# Mutations in a nanobody directed at ribosomal protein bS6

The target was the bacterial small ribosomal subunit protein bS6.

Target sequence: MNECVKACPWEGVRTLAKRQYEAILILNPNVTEEELGTVQERVLNQIAVRGGEVSRVDTWGRRRMFYPIKHSRDGHYVICHFVADAPAIKLIENNWRITDGLLRHLVVRLGDA

Starting nanobody, numbered sequentially rather than by an antibody scheme: QVQLVETGGGLVQPGGSLRLSCTASGFTIEYRAENWVRQAPGKGLEWLSGISGFKNTISYADSVKGRFTISRDNAKNTLYLQMNSLQPDDTAVYFCARSNSLLLPPDLSEFDYWGQGTQVTVSS

Folding the sequences together gives this model.
């Protein structure tokens, strides 16, 4: 395996794979403010450890959900913008699926980074 | 590309104060743990202080607790270390370092990017 200056396979993939994403994260609102912060920190950390770069986090707070989950009509909404390699998204979402306190996630690709 | 640049070092008399700055580019410092580390002449690296991403949990080494204050200005994407009551044994090169996560790590091996360092010299 040789490293090349112009056209290495991983350089091309690296260049094309960097993309901007928006995540809508809906947390269990029926916990303390401290517990909300802890879950939010854990959720964001899953992005970081997969090489993602979070650029913005907007907290919308408690909102009514279109589709209730586990008898909850409300969720705590957090909107996160980040840049990541496309393959990392599935890995991040897999971790989010098993995260206690995260009721729902939706990731939308905004464009190239 | 991720880059960290320290400034603010210099020569100061014992008992004096300095404020170090670490300006980040290529990432948003609010969402990573950021740290200050120093290396005295002929010595190994000594972790001084860190601030976690997002929740801003702060920790200090016993050797600097009470004298040094870490802070972060997200608008300027800049980390600070206010150093008071400086003594000759505080003479060192001071580095800022980014963690690979939002959490303060257990040791220095978890830092993925380092600045070039800034010299602080405390002498009369």
């Amino acid at each position: 395996m040789n490293e090349c200056v112009k056209a290495c396979p991983w350089e091309g993939v690296r260049t094309l794979a960097k993309r901007q994403y928006e995540a809508i994260l809906i947390l269990n609102p029926n916990v303390t403010e401290e517990e909300l912060g802890t879950v939010q920190e854990r959720v964001l950390n899953q992005i970081a450890v997969r090489g993602g770069e979070v650029s913005r986090v907007d907290t919308w707070g408690r909102r009514r959900m279109f589709y209730p989950i586990k008898h909850s009509r409300d969720g705590h909404y957090v909107i996160c913008h980040f840049v990541a390699d496309a393959p990392a998204i599935k890995l991040i979402e897999n971790n989010w699926r098993i995260t206690d306190g995260l009721l729902r996630h939706l990731v939308v690709r905004l464009g190239d980074a | 590309q991720v880059q960290l640049v320290e400034t603010g070092g210099g020569l100061v008399q014992p008992g004096g104060s300095l404020r170090l700055s670490c300006t980040a580019s290529g990432f948003t410092i609010e969402y990573r743990a950021e740290n200050w580390v120093r290396q005295a002449p002929g010595k190994g690296l000594e972790w001084l202080s860190g601030i976690s991403g997002f929740k801003n949990t702060i920790s200090y080494a016993d050797s600097v607790k009470g004298r040094f204050t870490i802070s972060r200005d997200n608008a300027k994407n800049t980390l600070y270390l206010q150093m008071n009551s400086l003594q000759p044994d505080d003479t060192a090169v001071y580095f800022c370092a980014r963690s690979n996560s939002l959490l303060l790590p257990p040791d220095l091996s978890e830092f993925d990017y380092w600045g070039q360092g800034t010299q602080v010299t405390v002498s009369s």

All structures and outcomes reflect a computational model's view of the interface, and none was measured in a laboratory.

## R98Y

R98, in the binder's CDR3, formed a salt bridge with E53 on a target strand. Tyrosine at this position was predicted to disfavor binding, and the starting sequence remained the working design.

Y98 made no persistent contact with the target. Elsewhere, some contacts formed and others disappeared, including those of binder R32 with target A48 and G52. The likely cost was the lost charge pair, which a neutral ring could not replace.

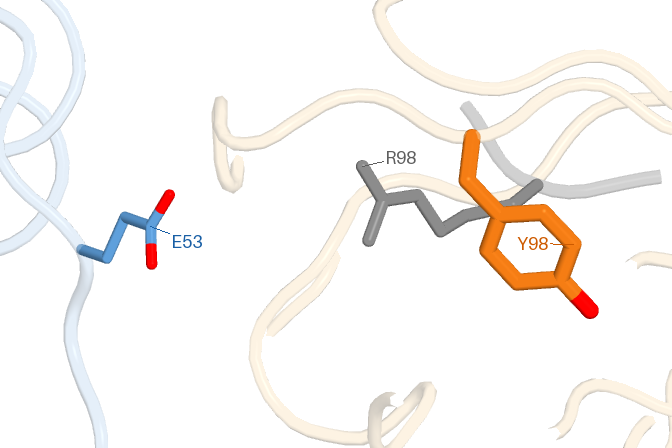
R98Y beside target E53, with the old side chain in gray, the new one in orange and the target in blue. Throughout, dashed lines are the polar contacts of just the one model drawn; the text follows the consensus of the predictions, so the two can differ.

## F54W

F54, in the binder's CDR2, lay against Q40, E41 and L44 on a target helix. The model estimated that tryptophan boosted binding, and F54W entered the working design.

W54 kept those contacts and also reached target G37. Glycine leaves an open patch on a helix surface, which the larger indole ring probably covered more fully.

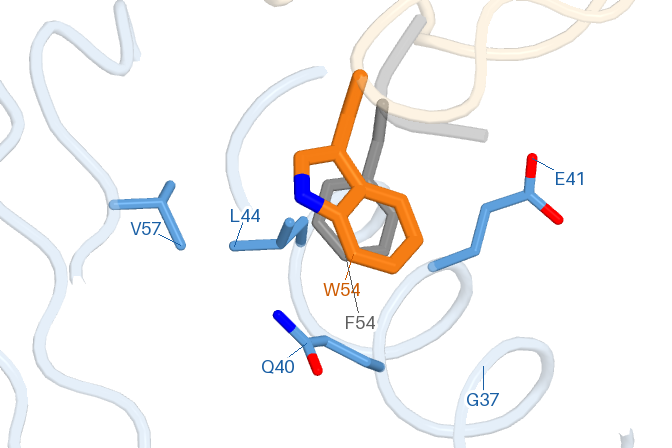
F54W with target G37, Q40, E41, L44 and V57.

## S101H

S101, in the binder's CDR3, only grazed the target helix at N45, A48 and V49. Relative to the working design, histidine greatly weakened the predicted association, so serine stayed.

The model could not place the mutant reliably on the target. An imidazole ring may have been too bulky for a position so close to the helix.

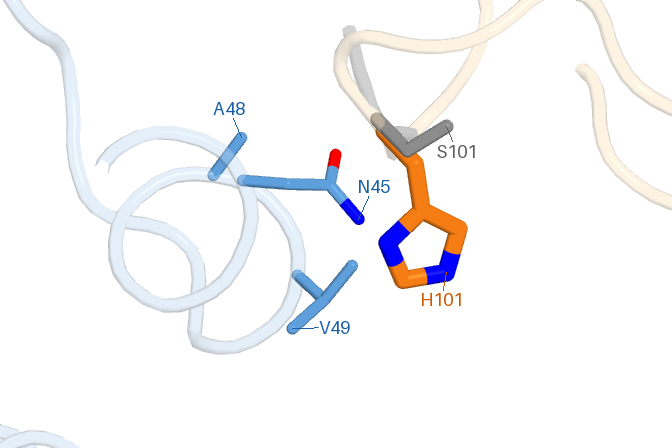
S101H laid onto the working design's pose, with target N45, A48 and V49.

## S101F

The same binder serine, at the edge of target N45, A48 and V49, was changed to phenylalanine. This mutation was predicted to disfavor binding strongly and was not kept.

Again, no dependable binding geometry emerged. A polar ring and a nonpolar ring had fared alike, suggesting that size mattered more than polarity here.

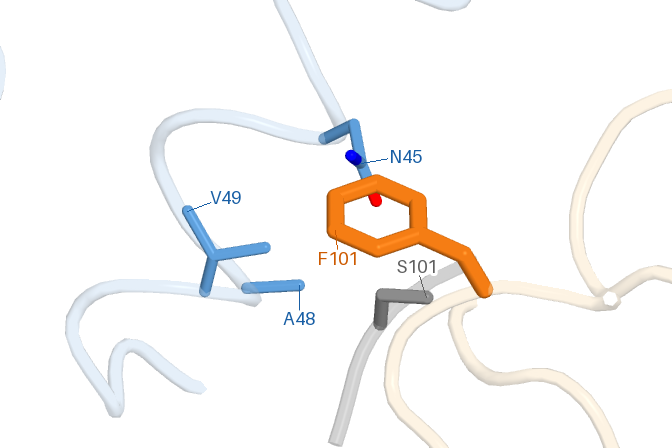
S101F laid onto the working design's pose, with target N45, A48 and V49.

## K55E + L103I

Binder K55 in CDR2 rested on target E41, while binder L103 in CDR3 touched target E41 and N45. The model estimated that the pair sharply diminished binding, and neither mutation was retained.

The mutant's placement was uncertain. Glutamate may have been repelled by target E41, and the β-branched isoleucine may have fitted the helix less well than leucine. Their effects could not be separated.

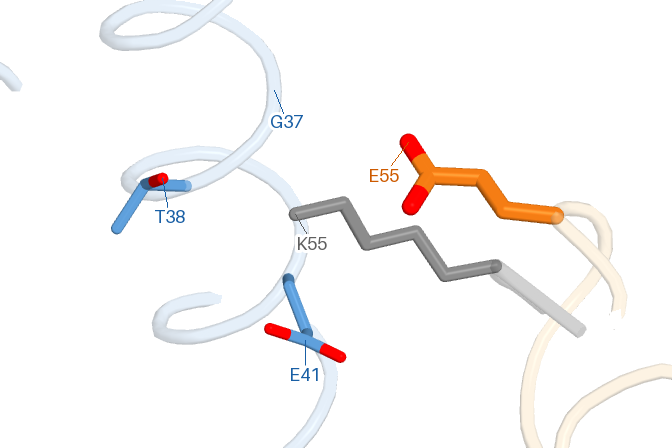
K55E laid onto the working design's pose, with target G37, T38 and E41.

## I58A

I58, in the binder's CDR2, had no lasting contact with the target. Compared with the working design, alanine weakened the predicted association, and isoleucine was kept.

A58 did not engage the target either, so contacts did not explain the result. The larger side chain may have supported the shape of CDR2.

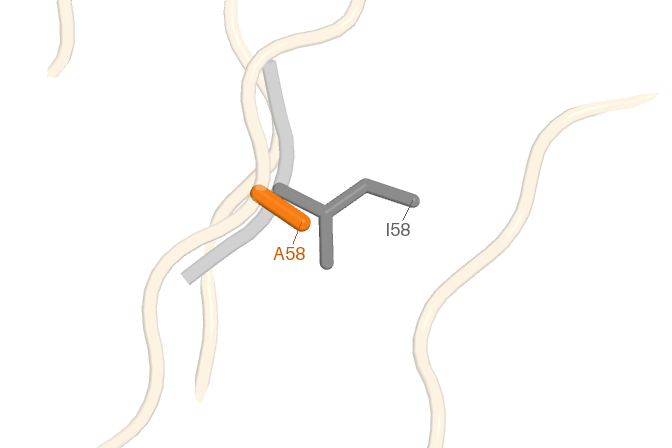
I58A, with no target residue near enough to draw.

## R32F + W54R

R32, in the binder's CDR1, paired with target E53, leaned on A48 and hydrogen-bonded to the backbone of A48 and G52. Binder W54 covered target G37, Q40, E41 and L44. Together, the mutations were predicted to disfavor binding strongly, and both were discarded.

No reliable complex was obtained. Phenylalanine lacks arginine's charge and hydrogen-bond donors, while arginine lacks tryptophan's broad nonpolar face, so either change could have been responsible.

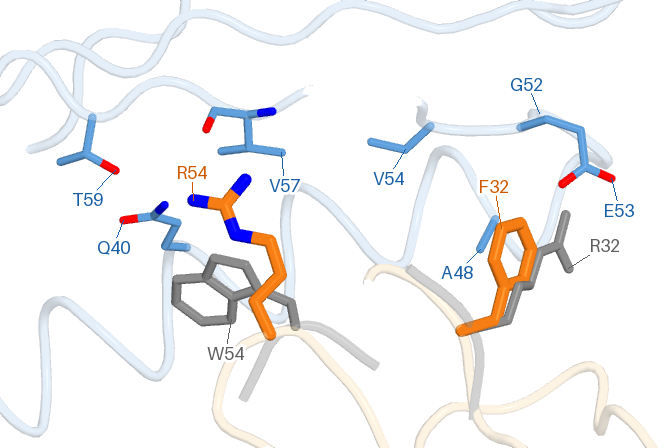
R32F + W54R laid onto the working design's pose, with target Q40, A48, G52, E53, V54, V57 and T59.

## F27G + W54F

Binder F27 in CDR1 brushed target E53, and binder W54 spanned the target helix from G37 to L44. By the model's estimate, the pair greatly diminished binding, leaving the working design unchanged.

The mutant could not be positioned with confidence. The starting design had accommodated F54, so glycine may have added to the loss by loosening CDR1, although F27G was not tested alone.

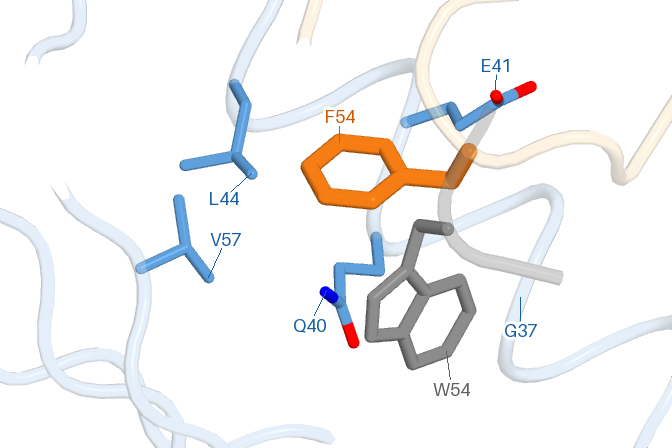
W54F with target G37, Q40, E41, L44 and V57.

## R98H

Binder R98, still paired with target E53, was replaced by histidine. The predicted association was much weaker than that of the working design, and arginine stayed.

The model found no convincing arrangement for this complex. Histidine is shorter than arginine and mostly uncharged at neutral pH, so, like tyrosine, it probably could not sustain the salt bridge.

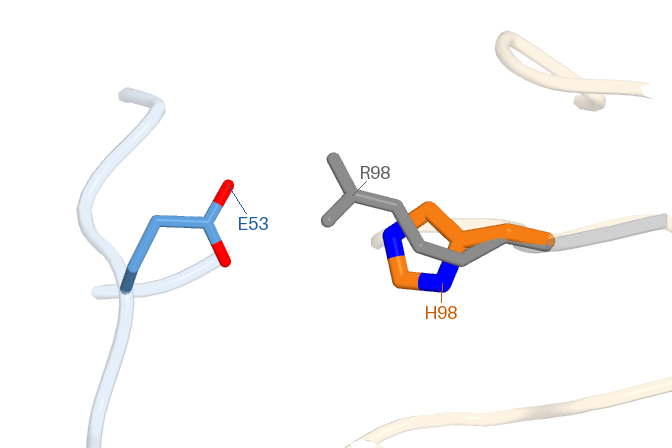
R98H laid onto the working design's pose, with target E53.

## E34M + N56G

Neither binder E34 in CDR1 nor binder N56 in CDR2 touched the target consistently. The pair of mutations was predicted to favor binding, and both joined F54W in the working design.

The new residues also lacked steady contacts, but binder K55 now lay against target G37. Glycine may have let CDR2 settle closer to the helix, or methionine may have improved packing within the binder. Neither could be credited alone.

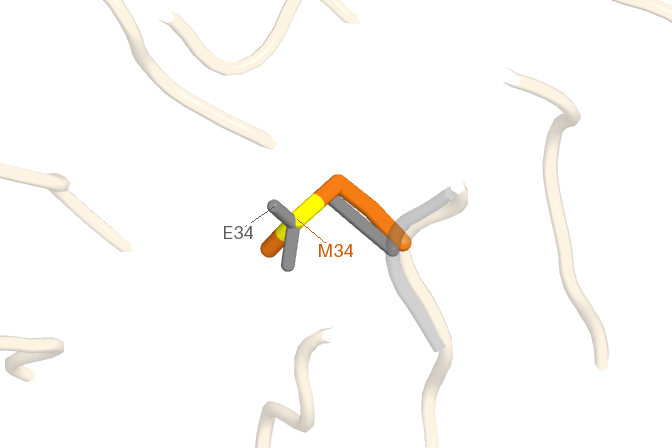
Binder E34M, with no target residue near enough to draw.

## F27R + W54Y

Binder F27 lightly touched target E53, while binder W54 lay across target G37, Q40, E41 and L44. The model estimated that these mutations severely diminished binding, and they were not adopted.

R27 formed a salt bridge with target E53. Y54 hydrogen-bonded to target Q40 and reached V57, but lost G37. Further polar contacts appeared in CDR2, while binder R32 lost its hydrogen bond to the backbone of target A48. The added polar contacts, which carry a cost in shedding water, apparently did not offset the losses, though neither mutation was isolated.

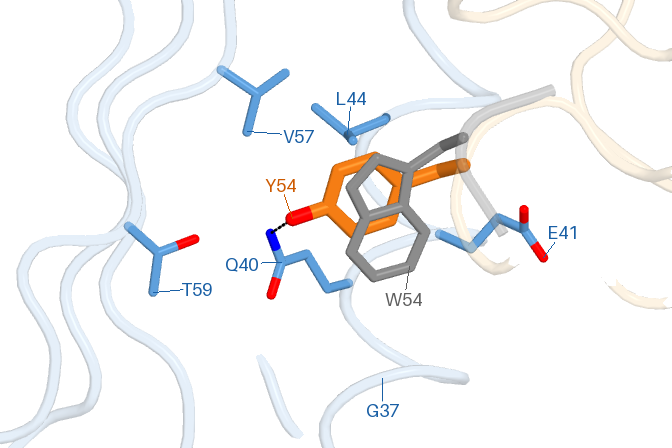
W54Y with target G37, Q40, E41, L44, V57 and T59.

## P105T

P105, in the binder's CDR3, made no sustained contact with the target. Relative to the working design, threonine strengthened the predicted association, and P105T was carried forward.

T105 made no such contact either, leaving the gain without a direct explanation. Removing proline's backbone constraint may have helped CDR3 present the nearby L102 and L103.

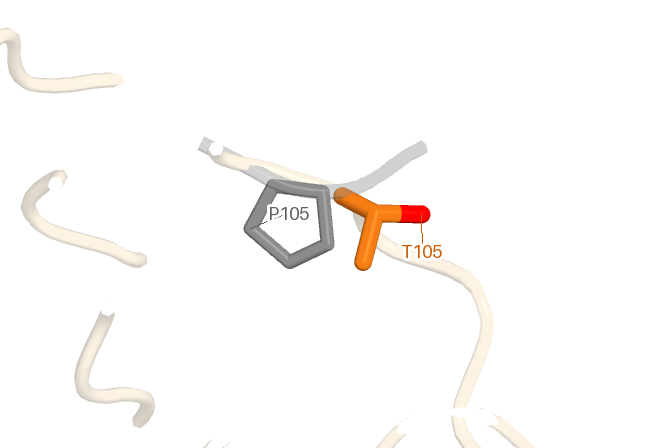
P105T, with no target residue near enough to draw.

## T28N + K55L

Binder T28 in CDR1 skimmed target V54 and S55. Binder K55 lay against target G37 and E41, and by now formed a salt bridge with the latter. The two mutations were predicted to disfavor binding and were set aside.

N28 gained a hydrogen bond to the backbone of target S55, while binder R32 lost its bond to that of target A48. L55 preserved the packing but not the salt bridge. The missing charge was a plausible cause, although T28N may have contributed.

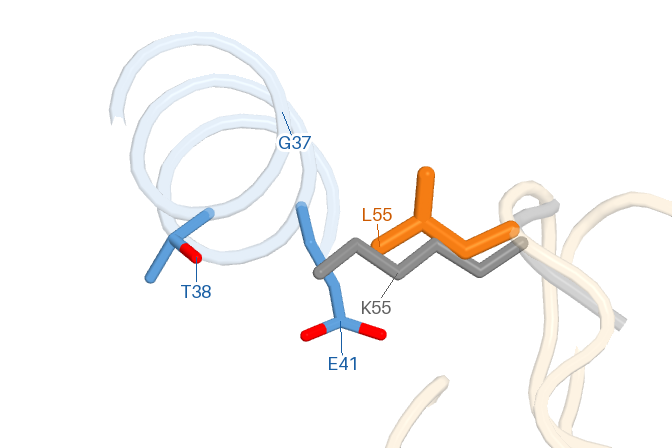
K55L with target G37, T38 and E41.

## T28S + K55I

The same binder positions were changed again: T28 beside target V54 and S55, and K55 against target G37 and E41. The model estimated that this pair greatly diminished binding, so both original residues stayed.

S28 only grazed target V54. I55 touched target E41 without a salt bridge, and both it and binder W54 lost contact with target G37. Branching near the backbone may have displaced CDR2, but an effect of T28S could not be excluded.

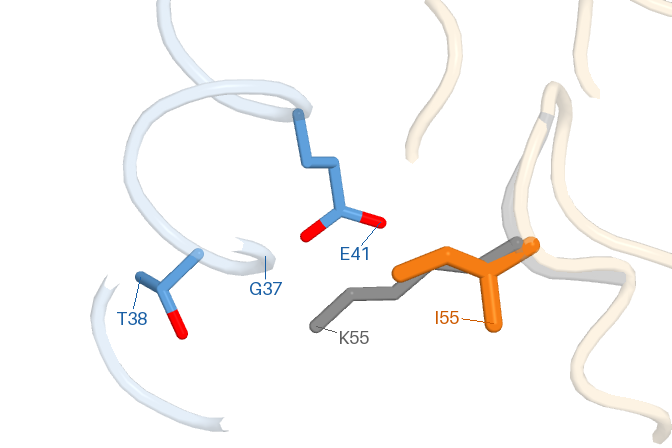
K55I with target G37, T38 and E41.

## L104V

L104, in the binder's CDR3, had no regular partner on the target. Valine left the predicted association essentially unaltered, and the working design retained leucine.

V104 likewise formed no lasting contact. A smaller hydrophobic residue was probably tolerated because this position contributed little to the interface.

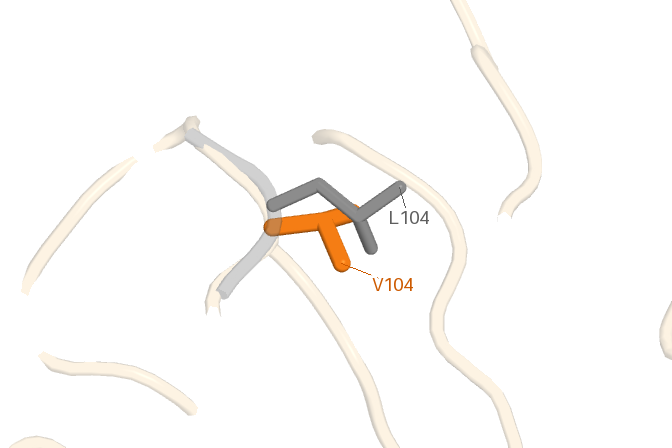
L104V, with no target residue near enough to draw.

## R98N

Asparagine replaced binder R98, the CDR3 partner of target E53. This mutation was predicted to disfavor binding strongly and was rejected.

N98 did not engage the target. Binder F27 came to rest on target E53, and binder R32 lost its hydrogen bond to the backbone of target A48. As with tyrosine and histidine, the result suggested a need for both reach and positive charge.

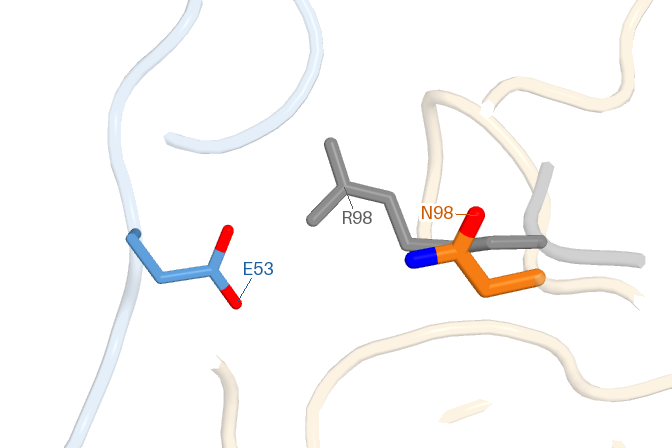
R98N beside target E53.

## E34M + F54W + N56G + P105T

The best design in the series carried these four mutations. It ranked far above the starting design in predicted binding, and its interface was modelled with confidence.

Final sequence: QVQLVETGGGLVQPGGSLRLSCTASGFTIEYRAMNWVRQAPGKGLEWLSGISGWKGTISYADSVKGRFTISRDNAKNTLYLQMNSLQPDDTAVYFCARSNSLLLTPDLSEFDYWGQGTQVTVSS

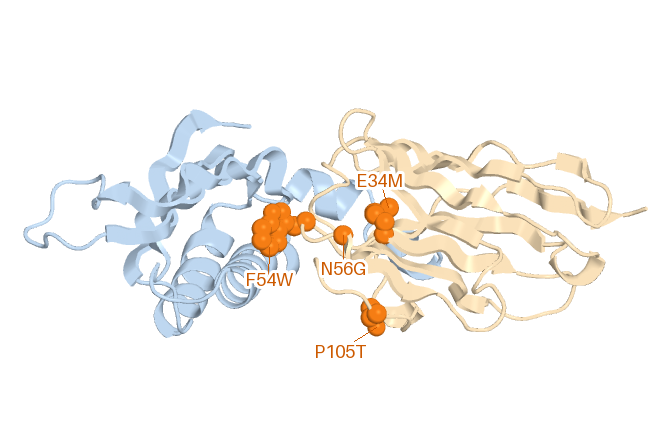
The final complex, with the target in pale blue, the binder in pale orange and the side chains that differ from the start as orange spheres.

Along the target helix, the predictions favored broad packing with a positive charge beside it. Binder W54 covered target G37, Q40, E41 and L44, and was preferred to phenylalanine. Binder K55 paired with target E41. Binder L102 and L103 supplied aliphatic surface against target E41, L44 and N45, with the L102 backbone also hydrogen-bonding to N45.

Along the target strand, the predictions favored long, positive side chains at binder positions 32 and 98, where both arginines paired with target E53. R32 also held the target backbone at A48 and G52. The aromatic binder residue Y31 lay along target V54 through V57 and hydrogen-bonded to the V57 backbone, although, like L102, it was never varied.

The predictions argued against rings at binder position 101, neutral replacements for R98 and shortening I58 to alanine. Mutants that replaced binder F27, R32 or K55 also fared worse, though always with a second mutation present. Extra polar contacts did not ensure better predicted binding, whereas E34M + N56G and P105T improved it from positions with no steady contact of their own.